# Side-chain swaps in a minibinder against a Cellulomonas carbonis histidine kinase

The target was a histidine kinase from Cellulomonas carbonis, or possibly one domain of it.

Target sequence: MEAEAPFVCDGVPARGAELLTGIEDPEVEQTGERESEFWTFRCAVLDGDGDTVLSVLWQTIEGHGWGAPQEYRDELSETQNAVAIEADAPGGGYVTGPARRPNGRWVCDDSRMVHVELFETVEGRDGFEDVARFVESLVPWTCGGEEFPEAEES

Starting binder sequence: GKFKLVEKKIEEGERVYKYKKDDISVEIKAIRKDKFYLTYLRIKDESEGYELDLAYKLPKELIKDNNYILSVVIDEMKKFFGDEVKDYLDKIQ

Backbone model:
């Protein structure tokens, strides 16, 4: 899954969003902030009725909340239907949930996490695989040293 | 039905509340900081294999040990997380 410009929201590649949702040039809603040690930043991709069909949420997990990063990953691995996301990157993650509503999470070693939720799968596509590849494409600016990309003027 | 409080643990600087209704469980963990509670909301729906974990900073005056803490936390989380979470959180209230 390509993780290159253009972006529909900061950090969210347009091509990936269109592939997962089946919606070309979708409307989005972007909220939150990333300018402190505590990230809470959200992008919602909307359908023609204004309902969210894809959600991307970046959060900081402190070690006392849901545990240290490894403890949180261990809990995810025990969640129903959990499938490890195969990526050669720091941290780890899983796709979980029912096949029709896959949820992908990648938890960094330093308490950052991205949570992708796909609310409706595209007919004929493997939603778990799609979400896994999409989450993997976000890791460079979630956990890595790459600068968080900004969306184009819309 | 209503969510029933099934566990409550209050320690220095940390409060934990667990609720259950049918196959849905809700956990609130509030960790005291100097000017706010770092507040975690975990929702699990075992019938659908669904789990939602949200964290946000809430003013200390909103986090009180009383019968309203669940609804207060949910209302504040809804202000930030928008419609994709709102409909699900409405089922909790």
């Amino acid at each position: 899954m390509e993780a290159e410009a253009p972006f529909v929201c900061d950090g969210v590649p347009a091509r990936g969003a269109e592939l997962l949702t089946g919606i070309e040039d979708p409307e989005v809603e972007q909220t939150g902030e990333r300018e402190s040690e505590f990230w809470t930043f959200r992008c919602a991709v909307l359908d023609g009725d204004g309902d969210t069909v894809l959600s991307v949420l970046w959060q900081t997990i402190e070690g006392h909340g849901w545990g240290a990063p490894q403890e949180y990953r261990d809990e995810l691995s025990e969640t129903q239907n959990a499938v490890a996301i195969e990526a050669d990157a720091p941290g780890g993650g899983y796709v979980t949930g029912p096949a029709r509503r896959p949820n992908g999470r990648w938890v960094c070693d330093d308490s950052r996490m991205v949570h992708v939720e796909l609310f409706e799968t595209v007919e004929g596509r493997d939603g778990f695989e799609d979400v896994a590849r999409f989450v993997e494409s976000l890791v460079p600016w979630t956990c890595g040293g790459e600068e968080f990309p900004e969306a184009e003027e819309s | 039905g209503k969510f029933k409080l099934v566990e409550k643990k209050i320690e220095e600087g940390e409060r934990v509340y667990k609720y259950k209704k049918d196959d849905i469980s809700v956990e609130i963990k509030a960790i005291r900081k100097d000017k706010f509670y770092l507040t975690y909301l975990r929702i699990k729906d075992e019938s659908e294999g669904y789990e939602l974990d949200l964290a946000y900073k809430l003013p200390k005056e909103l986090i009180k040990d009383n019968n309203y803490i669940l609804s207060v936390v949910i209302d504040e989380m809804k202000k930030f997380f928008g419609d994709e979470v709102k409909d699900y959180l409405d089922k909790i209230q």

All structures and binding effects described here were predicted by a model, and none is an experimental finding.

## 1. Leu41→His

The Leu41→His design ranked far below the starting binder, the first incumbent. The leucine, on binder strand 4, had only grazed target Trp66, and with histidine the model could not place the binder reliably. So marginal a contact does not explain the drop; the polar ring may have disturbed the binder's own packing.

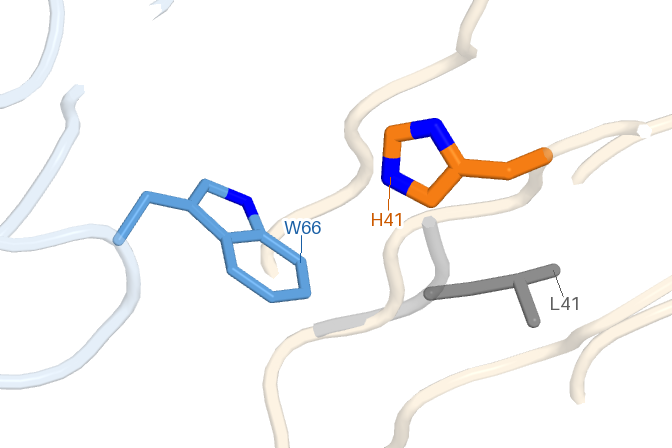
Leu41→His overlaid on the earlier pose near target Trp66, with the old side chain gray, the new one orange and target residues blue. The close-ups each come from a single predicted structure, whose polar contacts are dashed; only those that persist from model to model count as bonds in the text.

## 2. Arg42→Leu/Glu51→Asp

Arg42→Leu/Glu51→Asp was much less likely to bind, by the model. Binder Arg42, on strand 4, had lain against target Trp66 and formed a salt bridge with target Glu75. Binder Glu51, on strand 5, had hydrogen-bonded through its backbone to target Arg105. No dependable binding mode emerged. Leucine cannot form the salt bridge, but the swaps' effects could not be separated.

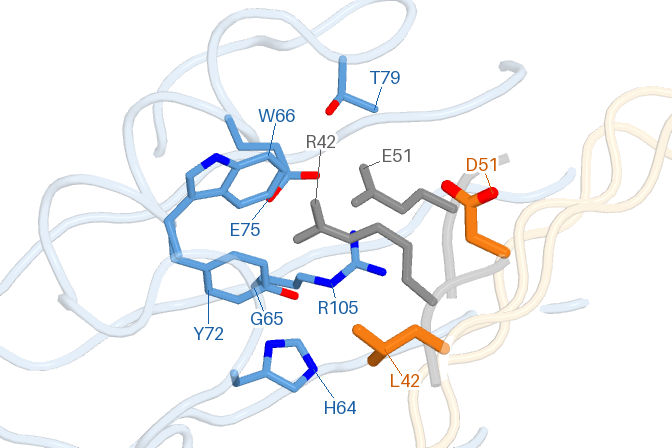
Arg42→Leu/Glu51→Asp with target Trp66, Tyr72, Glu75 and Arg105.

## 3. Arg42→Met

With Arg42→Met alone, the design ranked lower, and its position on the target was uncertain. Methionine is long and flexible like arginine but uncharged, which suggested that the charge pairing with target Glu75 mattered.

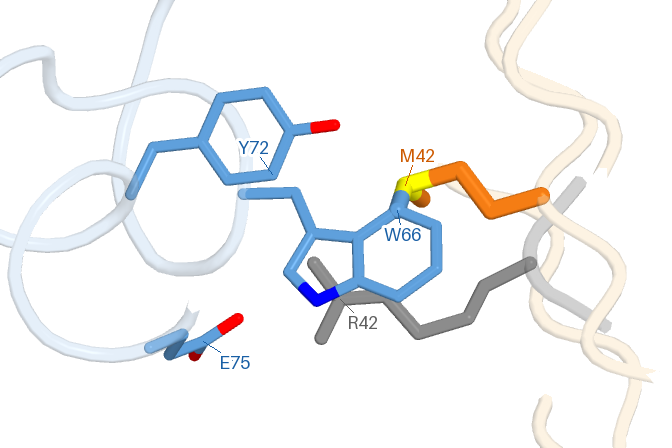
Arg42→Met with target Trp66, Tyr72 and Glu75.

## 4. Tyr56→Phe

Tyr56→Phe left the ranking about unchanged. The tyrosine, on binder strand 5, had just brushed target Thr40, and phenylalanine made no lasting target contact. The hydroxyl appeared dispensable.

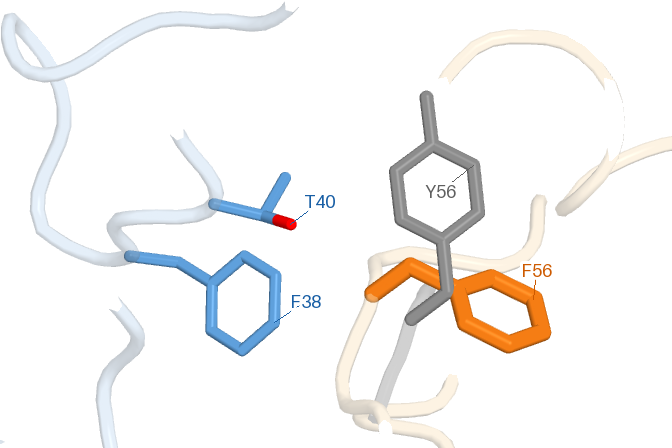
Tyr56→Phe with target Phe38 and Thr40.

## 5. Tyr56→Lys/Phe80→Trp

The Tyr56→Lys/Phe80→Trp design was expected to be a far weaker binder. Binder Phe80, on helix 1, had rested against target Gly32 and Thr40, while binder Tyr56 lay at the margin. The new complex could not be modelled with confidence. Tryptophan may have been too bulky, or lysine a poor substitute for an aromatic ring within the binder's fold.

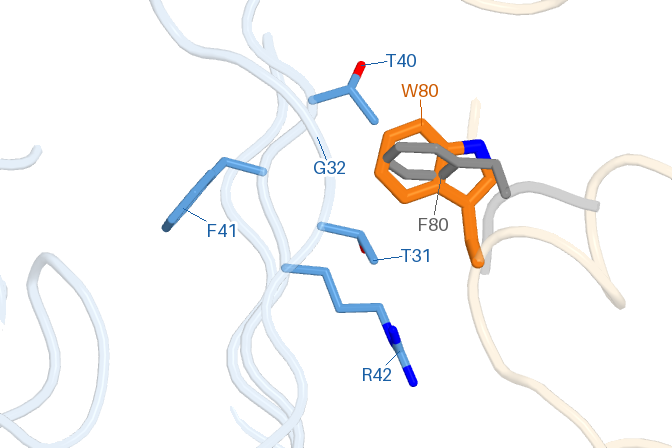
Phe80→Trp overlaid on the earlier pose near target Thr31, Gly32, Thr40 and Arg42.

## 6. Glu84→Tyr

After Glu84→Tyr, the design ranked roughly level with the incumbent. The glutamate, in a binder loop, had touched target Arg42, Thr52 and Phe119 and formed a salt bridge with that arginine. Tyrosine gave up the bridge but packed against target Arg42, Ser55, Leu57 and Phe119 and hydrogen-bonded to target His115. Binder Tyr50 also stopped packing against target Glu117. Gains and losses seemed to cancel, and the swap was not kept.

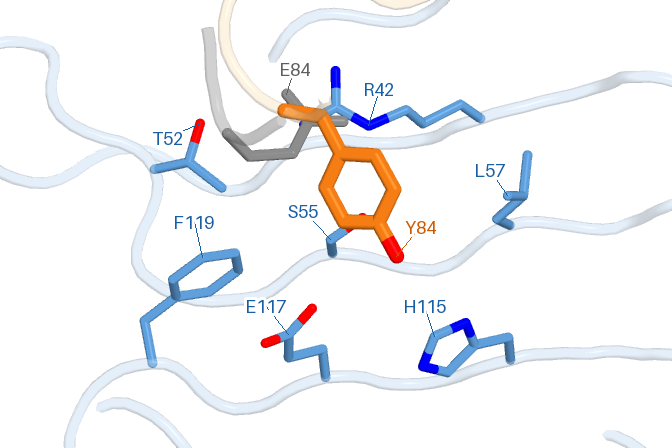
Glu84→Tyr with target Arg42, Ser55, Leu57, His115 and Phe119.

## 7. Met77→Phe

Met77→Phe ranked higher and became the incumbent. Neither residue at this helix 1 position touched the target consistently. Elsewhere, binder Gly49 gained a backbone-to-backbone hydrogen bond with target Gly97, and binder Lys33 lost its salt bridge to target Glu62. The benefit was presumably indirect, perhaps from firmer packing inside the binder.

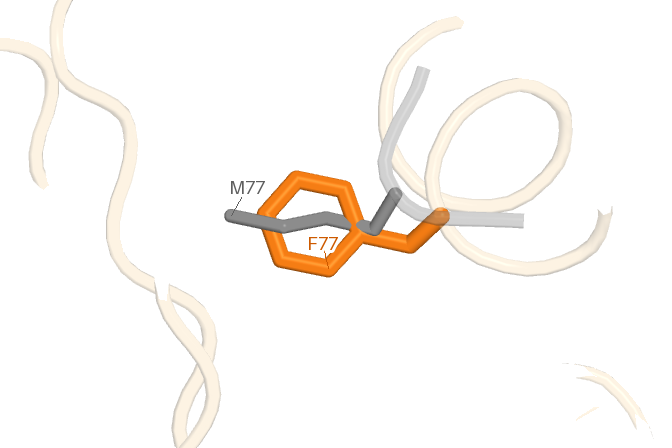
Met77→Phe, with no target residue near enough to be drawn.

## 8. Arg42→Phe

The model judged Arg42→Phe far less likely to bind and found no reliable placement for it. An aromatic ring could in principle lie against target Trp66 as the arginine had, but it offers target Glu75 no countercharge. As with methionine, nonpolar bulk did not appear to replace the salt bridge.

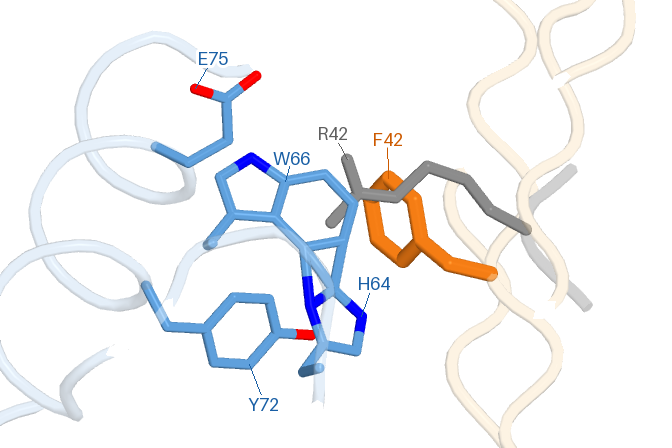
Arg42→Phe with target His64, Trp66, Tyr72 and Glu75.

## 9. Glu51→Phe

Glu51→Phe was expected to be a stronger binder and was carried forward with Phe77. Binder Glu51 had placed a negative charge near the likewise negative target Glu75. Phenylalanine removed that pairing, kept the backbone hydrogen bond to target Arg105, and packed against target Leu76, Thr79 and Arg105. Relief of repulsion, the added packing or both could account for the gain, which came despite the loss of binder Gly49's bond to target Gly97.

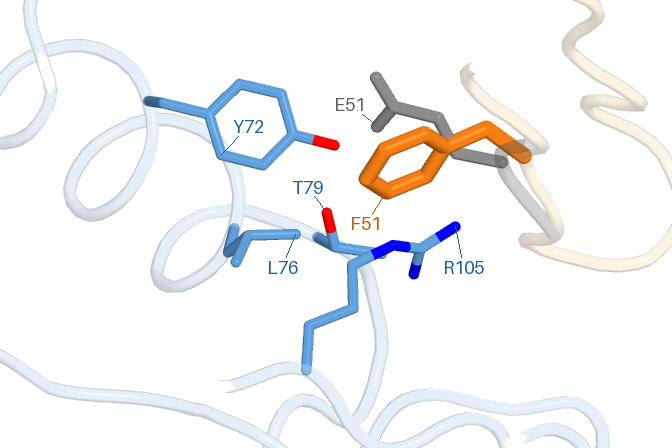
Glu51→Phe with target Tyr72, Leu76, Thr79 and Arg105.

## 10. Ala30→Val/Phe80→Met

Ala30→Val/Phe80→Met ranked about the same, so the incumbent stayed. Binder position 30, on strand 3, had no regular target contact before or after. Methionine at binder position 80 lost the ring's packing against target Gly32 and Thr40 and only skimmed target Arg42. New contacts elsewhere, including binder Phe81 with target Arg42 and binder Ala55 with target His64, may have compensated.

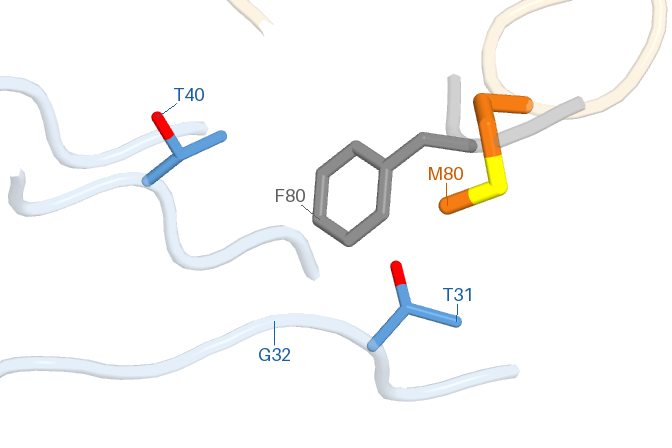
Phe80→Met with target Thr31, Gly32 and Thr40.

## 11. Asp53→Trp/Asp87→Asn

The ranking was far worse with Asp53→Trp/Asp87→Asn. On binder strand 5, tryptophan retained the aspartate's backbone hydrogen bond to target Gln59 and its packing against target Trp66 and Tyr72, but lost the hydrogen bond to Tyr72. On binder helix 2, neutral asparagine lost Asp87's salt bridge to target Arg101. Either loss, or crowding by the large ring, could have been responsible.

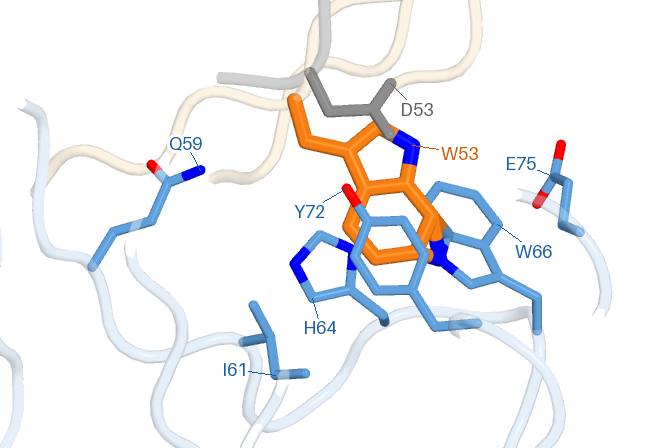
Asp53→Trp with target Gln59, Trp66, Tyr72 and Glu75.

## 12. Tyr40→Glu

Tyr40→Glu was less likely to bind, by the model. The tyrosine, on binder strand 4, had covered target Ile61, Gly65 and Trp66. Glutamate touched target Ile61, Glu62 and Trp66 and hydrogen-bonded to the backbone of target Glu62 and Gly63, while neighboring binder Lys29 lost its bond to the backbone of target Gly65. The new bonds may not have repaid the cost of losing a ring and placing an acid beside target Glu62.

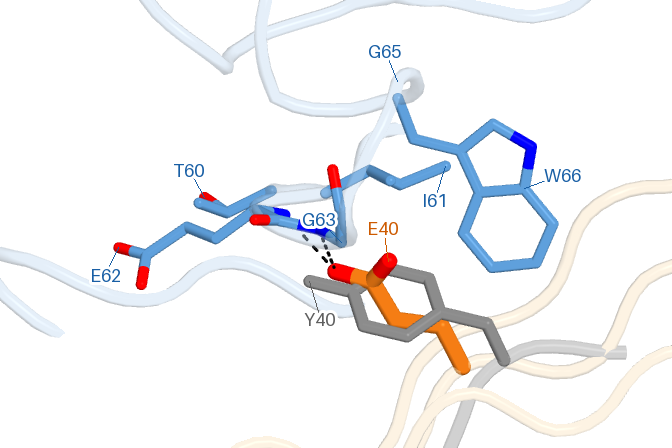
Tyr40→Glu with target Ile61, Glu62, Gly63, Gly65 and Trp66.

## 13. Phe81→Tyr

Phe81→Tyr ranked neither clearly higher nor lower and was not retained. On binder helix 1, phenylalanine had packed against target Thr40 and Leu57. Tyrosine kept Leu57, exchanged Thr40 for target Arg42, and hydrogen-bonded to that arginine through its backbone. Either ring seemed to suit the site, with no evident benefit from the hydroxyl.

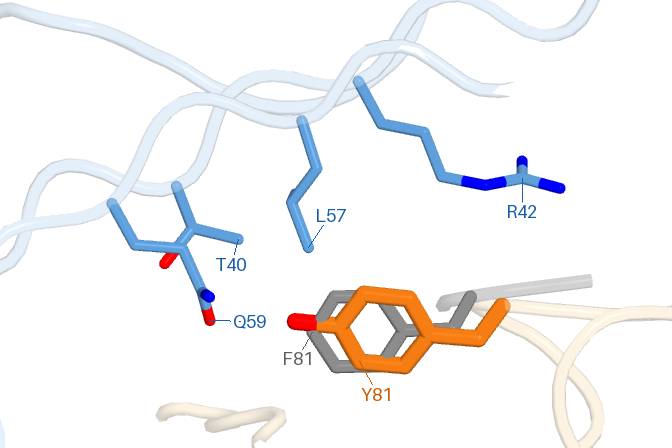
Phe81→Tyr with target Thr40, Arg42, Leu57 and Gln59.

## 14. Phe51→Leu/Gly82→Lys

The Phe51→Leu/Gly82→Lys design ranked better and replaced the incumbent. Binder Leu51 kept the backbone hydrogen bond to target Arg105 but lost the ring's packing against target Leu76, Thr79 and Arg105. In a binder loop, Gly82 had scarcely reached target Arg42, whereas lysine lay against target Glu29 and formed a salt bridge with it.

Binder Ser47, Glu48 and Gly49 also gained contacts with target Gln80, Pro98 and Gly97, respectively, while binder Asp87 lost its bridge to target Arg101. Neither swap was tested alone, so the credit could not be divided. The result did suggest that position 51 needed no ring, and that removing its charge may have been the useful step earlier.

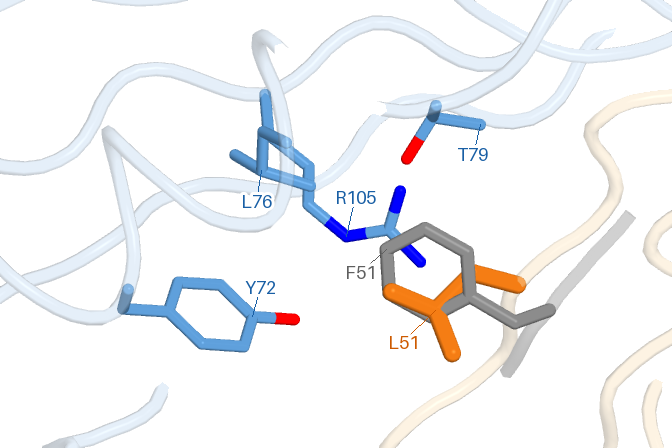
Phe51→Leu with target Tyr72, Leu76, Thr79 and Arg105.

## 15. Glu46→Ala

Glu46→Ala was about as likely to bind as the incumbent, by the model, and was not adopted. Both residues at this binder loop position made only glancing contact with target Gln80, so the side chain probably contributed little. A new backbone hydrogen bond from binder Gly49 to target Thr96 brought no clear advantage.

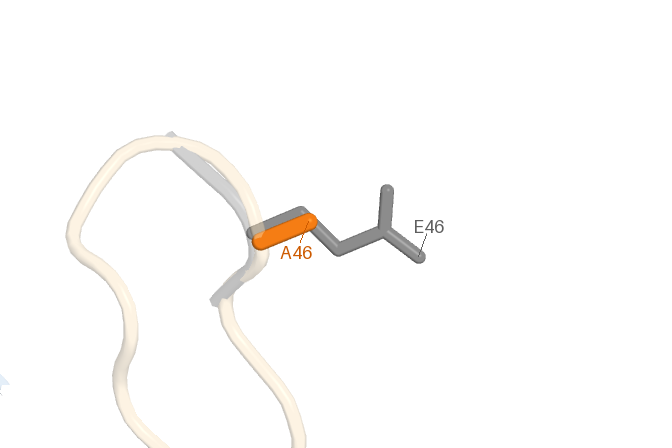
Glu46→Ala, with no target residue within drawing distance.

## 16. Arg42→Asn/Phe80→Trp

Arg42→Asn/Phe80→Trp ranked far lower. Binder Asn42 touched target Trp66 but lost the salt bridge to target Glu75. Binder Trp80 still met target Gly32 and Thr40 but no longer packed against target Thr31 or Arg42. The drop matched the other designs lacking binder Arg42, although tryptophan may have added to it.

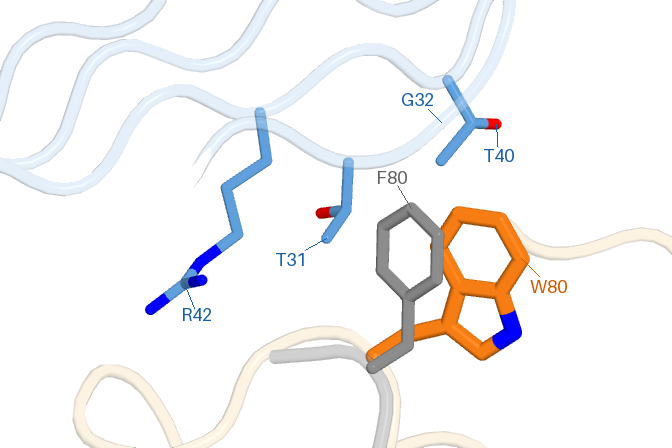
Phe80→Trp with target Thr31, Gly32, Thr40 and Arg42.

## 17. Glu84→His

With Glu84→His, the design was expected to be a weaker binder. The glutamate had formed a salt bridge with target Arg42 and a hydrogen bond with target Ser55. Histidine made neither, instead hydrogen-bonding to target Glu117 and touching target Phe119. Tyrosine had shed the same bridge without penalty in an earlier background, so histidine's shortcoming may have been that it also failed to pack against target Arg42, Ser55 and Leu57.

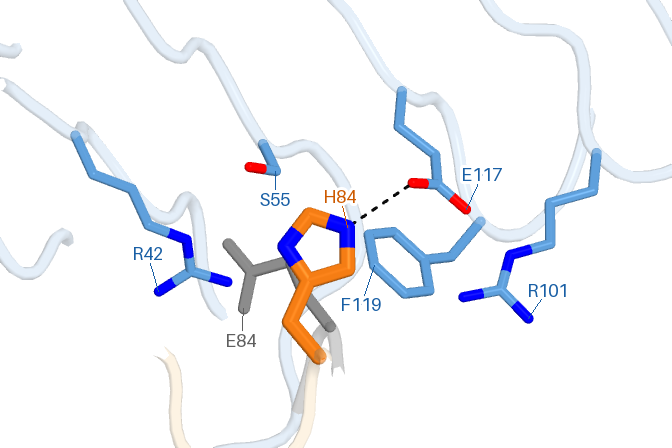
Glu84→His with target Arg42, Ser55, Glu117 and Phe119.

## The final design and what the target favored

The best design was the one from step 14, which differed from the start by Glu51→Leu/Met77→Phe/Gly82→Lys. It ranked far higher than the starting binder, and its interface was predicted with confidence.

Final binder sequence: GKFKLVEKKIEEGERVYKYKKDDISVEIKAIRKDKFYLTYLRIKDESEGYLLDLAYKLPKELIKDNNYILSVVIDEFKKFFKDEVKDYLDKIQ

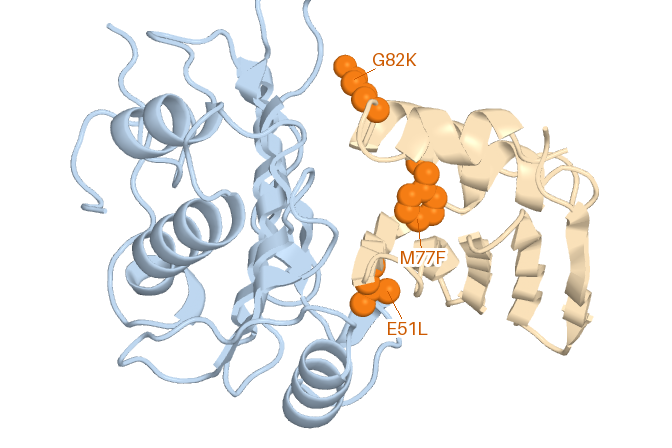
The final complex, with the target pale blue, the binder pale orange and side chains that differ from the start as orange spheres.

The predictions favored positive charge facing target Glu75, supplied in the final design by binder Arg42 and Lys44. Every design that replaced binder Arg42 ranked worse. Nearby, binder position 51 was better served by a nonpolar residue than by an acid. Strand 5 anchored the binder through backbone hydrogen bonds from positions 49, 51, 53 and 55 to target Gly97, Arg105, Gln59 and Thr40, with binder Asp53 also bonding to target Tyr72. Tyrosine was preferred to glutamate at binder position 40, beside the target's Gly63 and His64.

On binder helix 1, the model favored Phe77, which lay away from the target. Phe80 and Phe81 covered the surface around target Thr40, Arg42 and Leu57, where methionine at 80 and tyrosine at 81 were tolerated. Binder position 84 suited an acid paired with target Arg42 or a well-packed tyrosine, and Lys82 facing target Glu29 belonged to an improving pair.

The predictions argued against uncharged residues at binder position 42, glutamate at 40 and histidine at 41 or 84. Tryptophan at 53 or 80 also appeared best avoided, although it was tested only alongside other swaps.